User: How does a small protein grip an exposed sheet where greasy, polar and charged side chains lie close together? My target is a GFO/IDH/MocA-like oxidoreductase domain-containing protein from Alicyclobacillaceae, and the binder has 84 residues.

Target: MTGIHLVNPSLRALPEYALARERVVTGQLGTIGTAYTFCGGACPWDVQTPSGDTAPQEVSIFDWMLPDFDFLRWCFGEVERVYAKHRGVSEKRRVHHAFVSLRFATGVIASAEASWAYPPGLQREFEIAGSEGLLRHRSGAPSGLEAYVWPPQSAPSLLSMETGPSTEMSEEDVREALRISNALCESATTGCAVTLGGGCSCV

Starting binder: GRRRLRPIMANVYRFAGYVVVRGLFEDDDGRIVRVNAITEDYVIQPDYVDVLLRSDGRRFLARVDAEDLTDDPLDDPPVELTEL

The two are predicted to dock like this:
Amino acid sequence: MTGIHLVNPSLRALPEYALARERVVTGQLGTIGTAYTFCGGACPWDVQTPSGDTAPQEVSIFDWMLPDFDFLRWCFGEVERVYAKHRGVSEKRRVHHAFVSLRFATGVIASAEASWAYPPGLQREFEIAGSEGLLRHRSGAPSGLEAYVWPPQSAPSLLSMETGPSTEMSEEDVREALRISNALCESATTGCAVTLGGGCSCV
Amino acid sequence: GRRRLRPIMANVYRFAGYVVVRGLFEDDDGRIVRVNAITEDYVIQPDYVDVLLRSDGRRFLARVDAEDLTDDPLDDPPVELTEL
Repeated sequence: MTGIHLVNPSLRALPEYALARERVVTGQLGTIGTAYTFCGGACPWDVQTPSGDTAPQEVSIFDWMLPDFDFLRWCFGEVERVYAKHRGVSEKRRVHHAFVSLRFATGVIASAEASWAYPPGLQREFEIAGSEGLLRHRSGAPSGLEAYVWPPQSAPSLLSMETGPSTEMSEEDVREALRISNALCESATTGCAVTLGGGCSCV
Repeated sequence: GRRRLRPIMANVYRFAGYVVVRGLFEDDDGRIVRVNAITEDYVIQPDYVDVLLRSDGRRFLARVDAEDLTDDPLDDPPVELTEL
């Protein structure tokens, strides 16, 4: 089942991501309106290969982002429509940056951004904004999840867990994240938004 | 004057009384600036909205045509930033 290799580890086991998901699903942010994820790093396959052979086609920047799509689906449920842009594609170079928009069946709008123009190592951020507050996380910052309460704007609370929960992606979760990735690849190729749902076409 | 940044890829929309501006911009020197801002610092006019953005310790002013600023992300609307 895990024969589909995730290039990046699942986010479900990361304390800040698990804590954020818990706050979303227990209603602590009120009605969720927008979310954002970011993942930056170096191209995983070799930025200096001189051969004409590229990395396998299954290693697109959207496939690299699979954990982000799973995290968003884990928080907000079924994805209804996606749209993607990317830049940096050339005959000799791989996609260097992708910007993705997702609309969930619930009405939540998420953006996901990825870049291969970063040094080795993963740089990650997310924000989740609702009617009652904002959650923010950035790798490398002091540990924990920043929680802001609307209004008034005050210093955030730092939330943390000693260890992440032992939650993993199921086989179905991997397939659903891949469906999202494939739809985004289609969107980027056609320039159109793609509606998900059993054979939907470009809208 | 002030430095102008042109969008490479951006999302600009309204959410719950805020304006969200996220994306990649390029200045006249070819430098790439990532902007990630959610703000209530804006002024609504009949044809446009003036938005003050703060991102990574930098400040920008944006003017967005009112018809392009919706509560659903649209295509890549033409928005330029002016760094303050």

Reply: It has to cover the greasy patches while finding partners for any polar groups it buries. All structures and binding outcomes here are computed, and none is measured. Mutations are always in the binder, and the residues they contact are the target's. Each mutant is built on and compared with the incumbent, the best design so far.

User: The start has no reliable pose from which to read contacts. Tell me what Y13F with I38L, in the first and third strands, does to predicted affinity.

Reply: Raises it, making this the incumbent. F13 packs against the target's T34 and I109, while L38 grazes A129. Shedding a hydroxyl may suit that patch, but neither mutation can take sole credit.

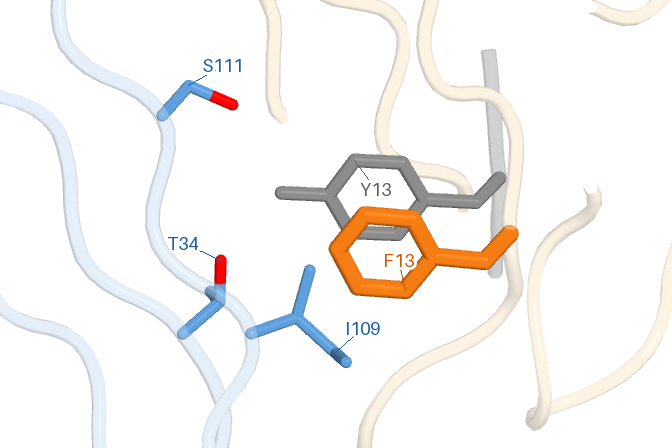
Y13F beside target T34, I109 and S111, with the old side chain gray, the new orange and target residues blue. Only one of the repeated predictions is pictured each time, with dashes for its possible hydrogen bonds; the discussion ignores those that don't recur across predictions.

User: G30 grazes R87, and the loop residue P73 rests on I109. Is modelled complex formation favoured or disfavoured by G30T with P73D?

Reply: Strongly disfavoured, with no reliable pose. Aspartate may be a poor neighbour for greasy I109, or threonine may crowd the glycine's position.

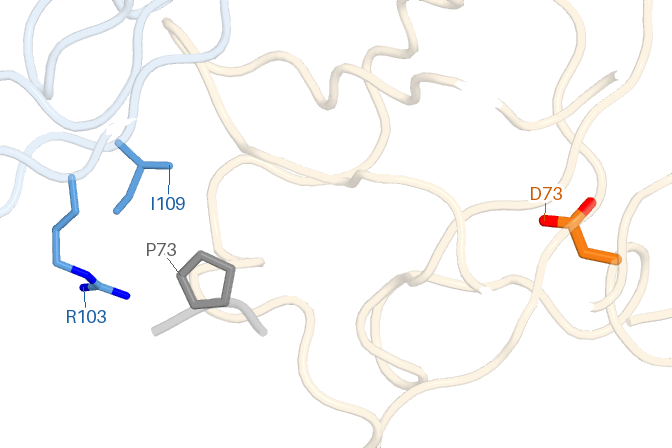
P73D overlaid on the incumbent's pose, near target R103 and I109.

User: I8 packs on R87 and makes a backbone hydrogen bond to K85. R34 forms salt bridges with E113 and E125, hydrogen-bonds to Y36 and Y118, and touches F38. Is I8T with R34E tolerated without loss of predicted affinity?

Reply: No, much is lost, and the placement becomes uncertain. A negative charge facing two glutamates is the likely problem, though I8T may contribute.

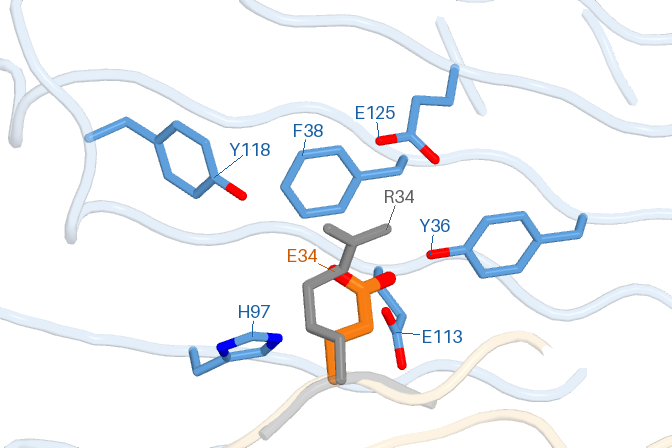
R34E overlaid on the incumbent's pose, among target Y36, E113, Y118 and E125.

User: L24 packs on H97, while D75 pairs with R81 and touches Y83. Is the L24Y, D75N mutant predicted to hold on as well as the incumbent?

Reply: No, less well, and without a dependable pose. Either added bulk or the lost charge could be responsible.

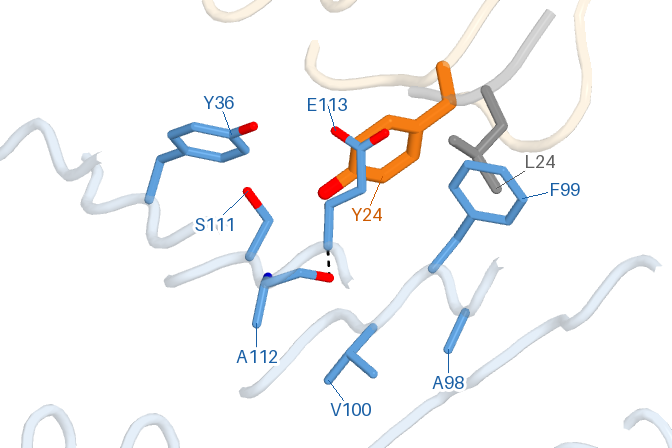
L24Y near target Y36, F99 and E113.

User: R6, in the first strand, has no steady contact. Tell me what R6E does to computed affinity.

Reply: Leaves it about unchanged, so the incumbent stays. E6 also finds no steady partner. Elsewhere, M9 gains R87 and L74 gains R81 and V82, while the hydrogen bonds from I8 to K85 and N11 to S111 disappear, along with E26's salt bridge to R87.

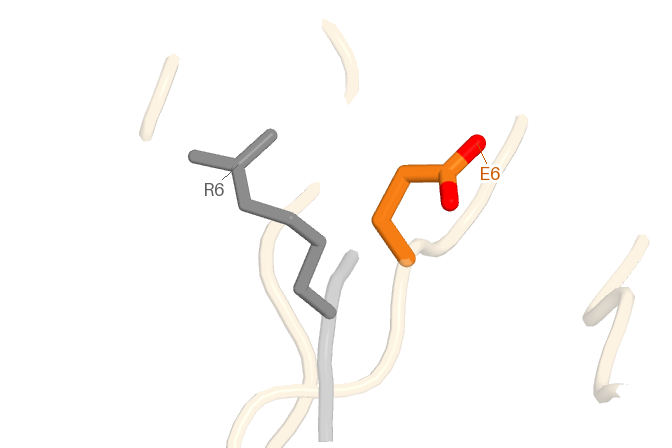
R6E, with no target residue close enough to draw.

User: F13 lies on T34 and I109. R22, in the second strand, packs on T34 and Y36 and hydrogen-bonds to T34 and the A35 backbone. Is predicted complex formation favoured by F13L with R22K?

Reply: Disfavoured, and no convincing pose emerges. Lysine keeps the charge but may not reproduce arginine's spread of hydrogen bonds. The effect of F13L is not separated out.

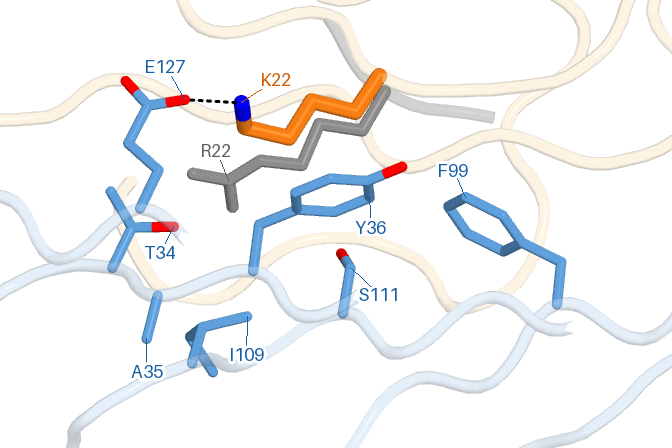
R22K near target T34, A35 and Y36.

User: M9 packs on K85 and F99. In the model, is M9F tolerated together with R22Y, which replaces that same hydrogen-bonding arginine?

Reply: No, predicted affinity falls sharply and the pose is unresolved. Two rigid rings may fit badly where flexible chains lay.

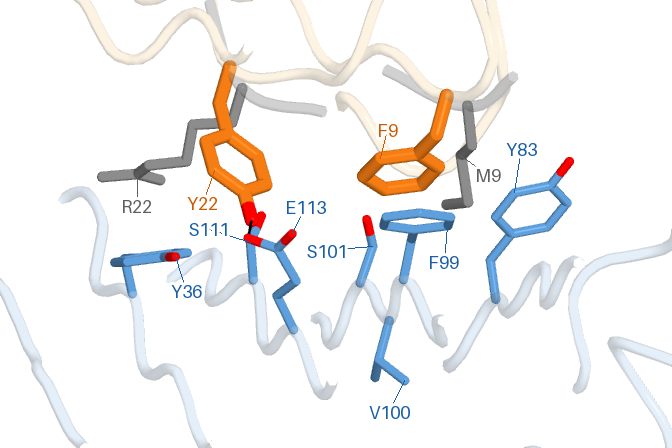
R22Y and M9F near target Y36, Y83 and F99.

User: G23, in the second strand, only brushes F99. Does the G23R mutant hold on as well in the predictions?

Reply: No, far less well, with no trustworthy pose. A long charged chain may lack room or disturb the binder's fold; the faint contact does not settle which.

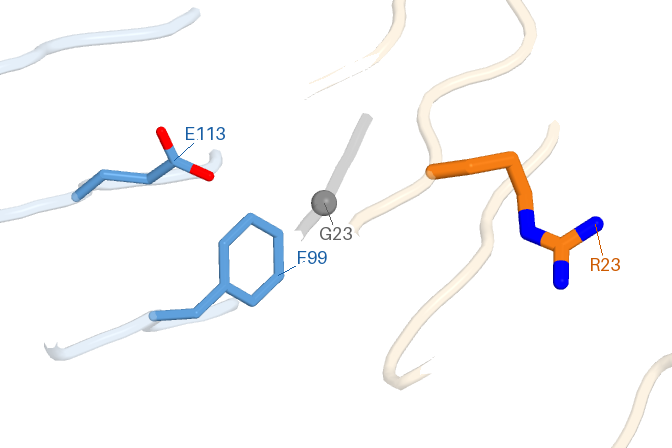
G23R overlaid on the incumbent's pose, near target F99 and E113.

User: Tell me what F13G, removing the ring from T34 and I109, does to predicted affinity.

Reply: Leaves it much the same, and the incumbent stays. G13 makes no steady contact, and the pose shifts. A10 and N11 gain hydrogen bonds to K85 and M9 reaches R87, while I8, N11 and R22 lose their bonds to K85, S111 and T34, respectively. The rearrangement may compensate for the missing ring.

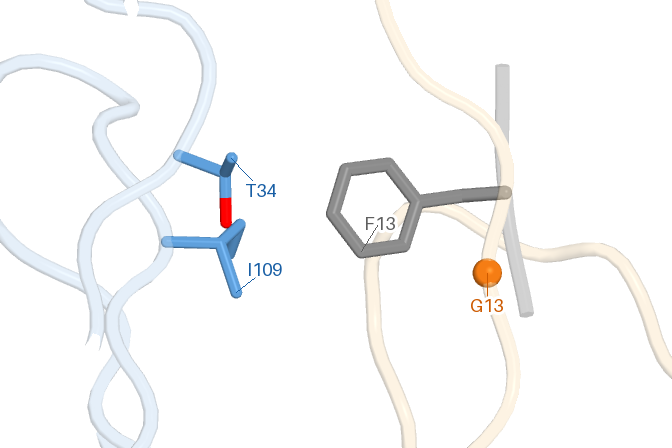
F13G beside target T34 and I109.

User: Is modelled complex formation favoured or disfavoured by L24E, at the leucine that rests on H97?

Reply: Heavily disfavoured, leaving no clear pose. Glutamate probably pays for burying its charge, and the target's nearby E113 may repel it.

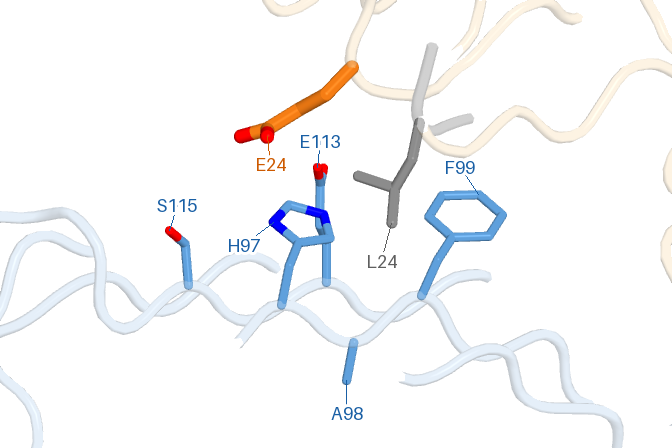
L24E near target H97, F99 and E113.

User: E26 forms a salt bridge with R87, and R34 bridges E113 and E125. Is E26D with R34V tolerated without loss of computed affinity?

Reply: No, affinity drops and the pose is doubtful. Valine cannot pair with the glutamates, and the shorter aspartate may struggle to reach R87.

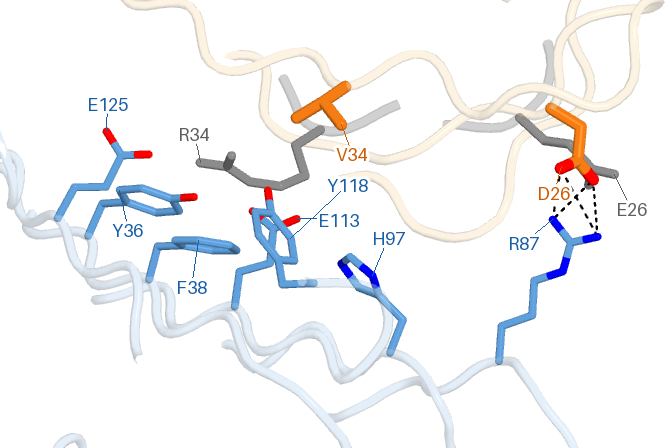
R34V and E26D near target R87, E113 and E125.

User: Is the M9E mutant, changing the methionine on K85 and F99, expected to hold on as well?

Reply: No, far less well, and it has no settled pose. Pairing with K85 might seem attractive, but covering F99 with a nonpolar chain apparently matters more.

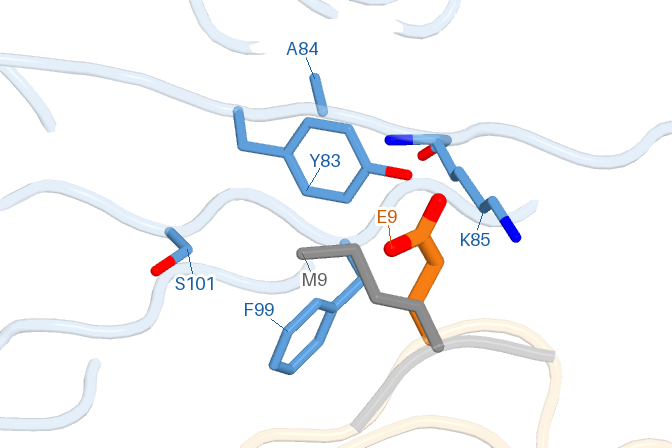
M9E overlaid on the incumbent's pose, near target Y83, K85 and F99.

User: Tell me what E26Q, at R87's salt-bridge partner, does to predicted affinity.

Reply: Lowers it greatly, with no reliable pose. Glutamine keeps the length but drops the charge, suggesting that the charge matters. Still, the R6E mutant loses this bridge without penalty, so the bridge alone may not explain it.

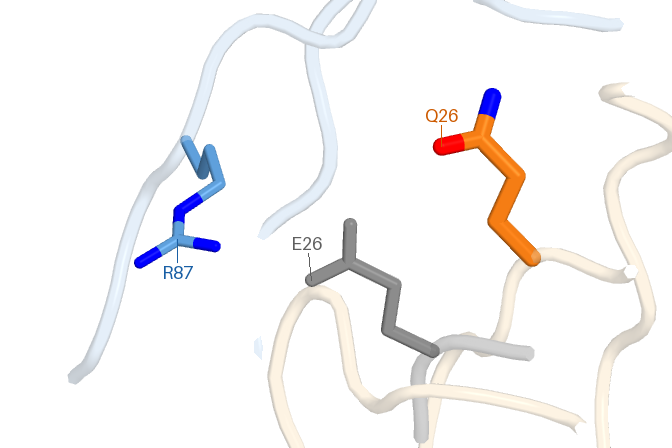
E26Q beside target R87.

User: Is computed complex formation favoured by R34Y alone, at the arginine touching Y36, F38, Y118 and both glutamates?

Reply: Strongly disfavoured, and the placement is uncertain. Tyrosine can pack and hydrogen-bond, but like glutamate and valine it offers no positive charge to E113 and E125, which is probably what this spot needs.

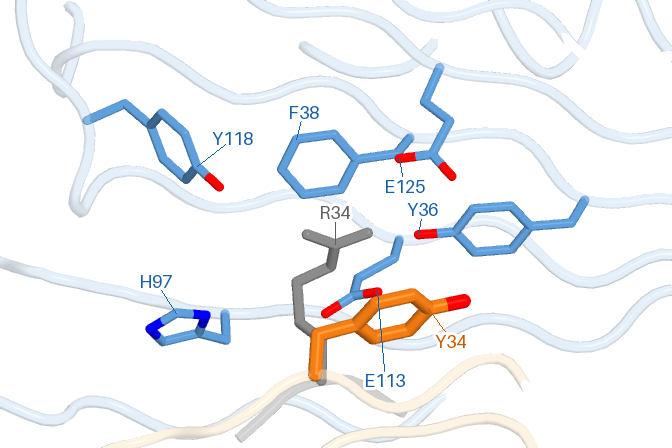
R34Y among target Y36, F38, E113, Y118 and E125.

User: N11, in the first strand, touches F99 and hydrogen-bonds to S101 and S111. Is N11L tolerated without loss of predicted affinity?

Reply: Yes, and it even improves greatly, making this the incumbent. L11 packs on F99 and I109. M9 adds A84, Y18 adds W150 and L24 adds A98, although I8 loses its backbone bond to K85. Covering the greasy patch with a similarly sized nonpolar chain is probably worth more than the two serine hydrogen bonds.

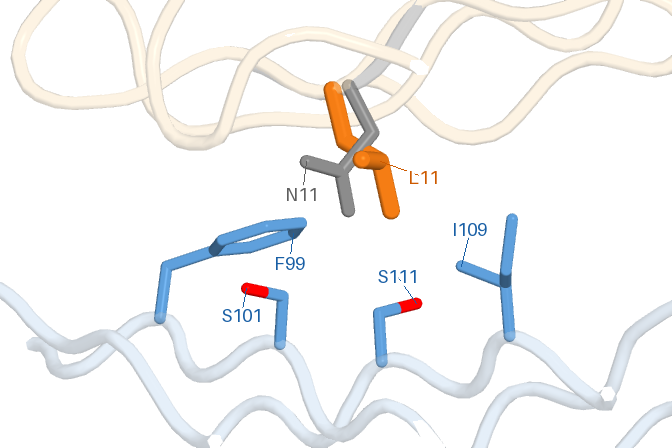
N11L among target F99, S101, I109 and S111.

User: F13 still lies on T34 and I109, and R34 still pairs with E113 among the aromatic rings. Is the F13L, R34Q mutant predicted to hold on as well?

Reply: No, far less well, with no dependable pose. Another loss of positive charge at position 34 is the likelier cause, since position 13 earlier tolerates even glycine, but this pair does not isolate it.

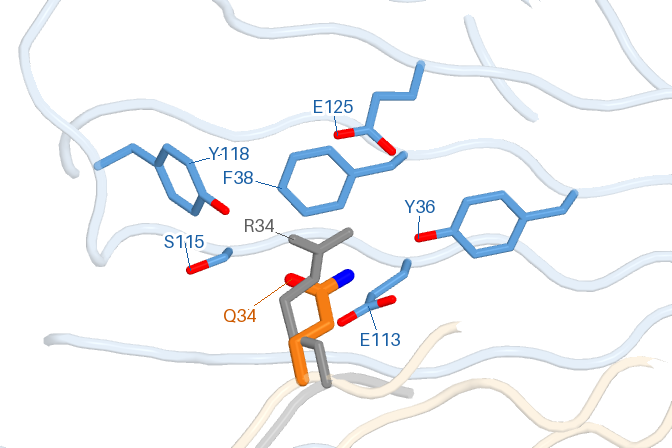
R34Q overlaid on the incumbent's pose, near target Y36, E113, Y118 and E125.

User: R6 still has no steady partner. Tell me what R6E does to predicted affinity now that L11 is present.

Reply: Raises it, and this mutant becomes the incumbent. E6 makes no steady contact either, so the contacts do not explain the gain.

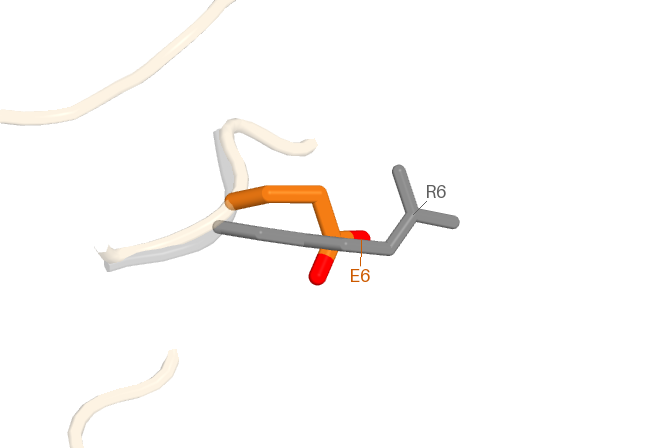
R6E, with no target residue within drawing range.

User: Which design comes out best, and what does this target want?

Reply: The best carries R6E, N11L, Y13F and I38L. It is predicted to bind far better than the start, through a confidently modelled interface.

Final binder: GRRRLEPIMALVFRFAGYVVVRGLFEDDDGRIVRVNALTEDYVIQPDYVDVLLRSDGRRFLARVDAEDLTDDPLDDPPVELTEL

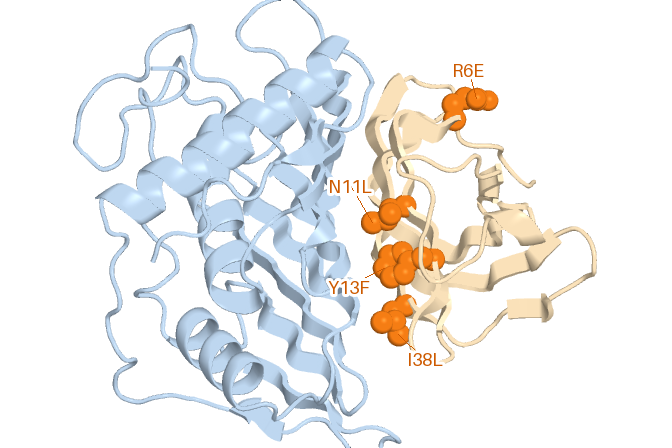
The whole final complex, with the target pale blue, the binder pale orange and the changed side chains as orange spheres.

The predictions favor nonpolar binder side chains over the target's F99: methionine at 9 and leucines at 11 and 24, with L11 also covering I109. F13 extends that patch, though it appears dispensable before N11L.

Around this core, they favor matched charges and hydrogen bonds: binder R34 against target E113 and E125, E26 against R87, and R22 bonding to T34, A35 and S111. The binder's loop adds D72, D75 and D76 against the target's R103, R81 and K85, with P73 on I109, although none of these is tested alone.

The predictions argue against glutamate at binder positions 9 and 24, arginine in place of G23, a neutralized E26 and any loss of positive charge at 34.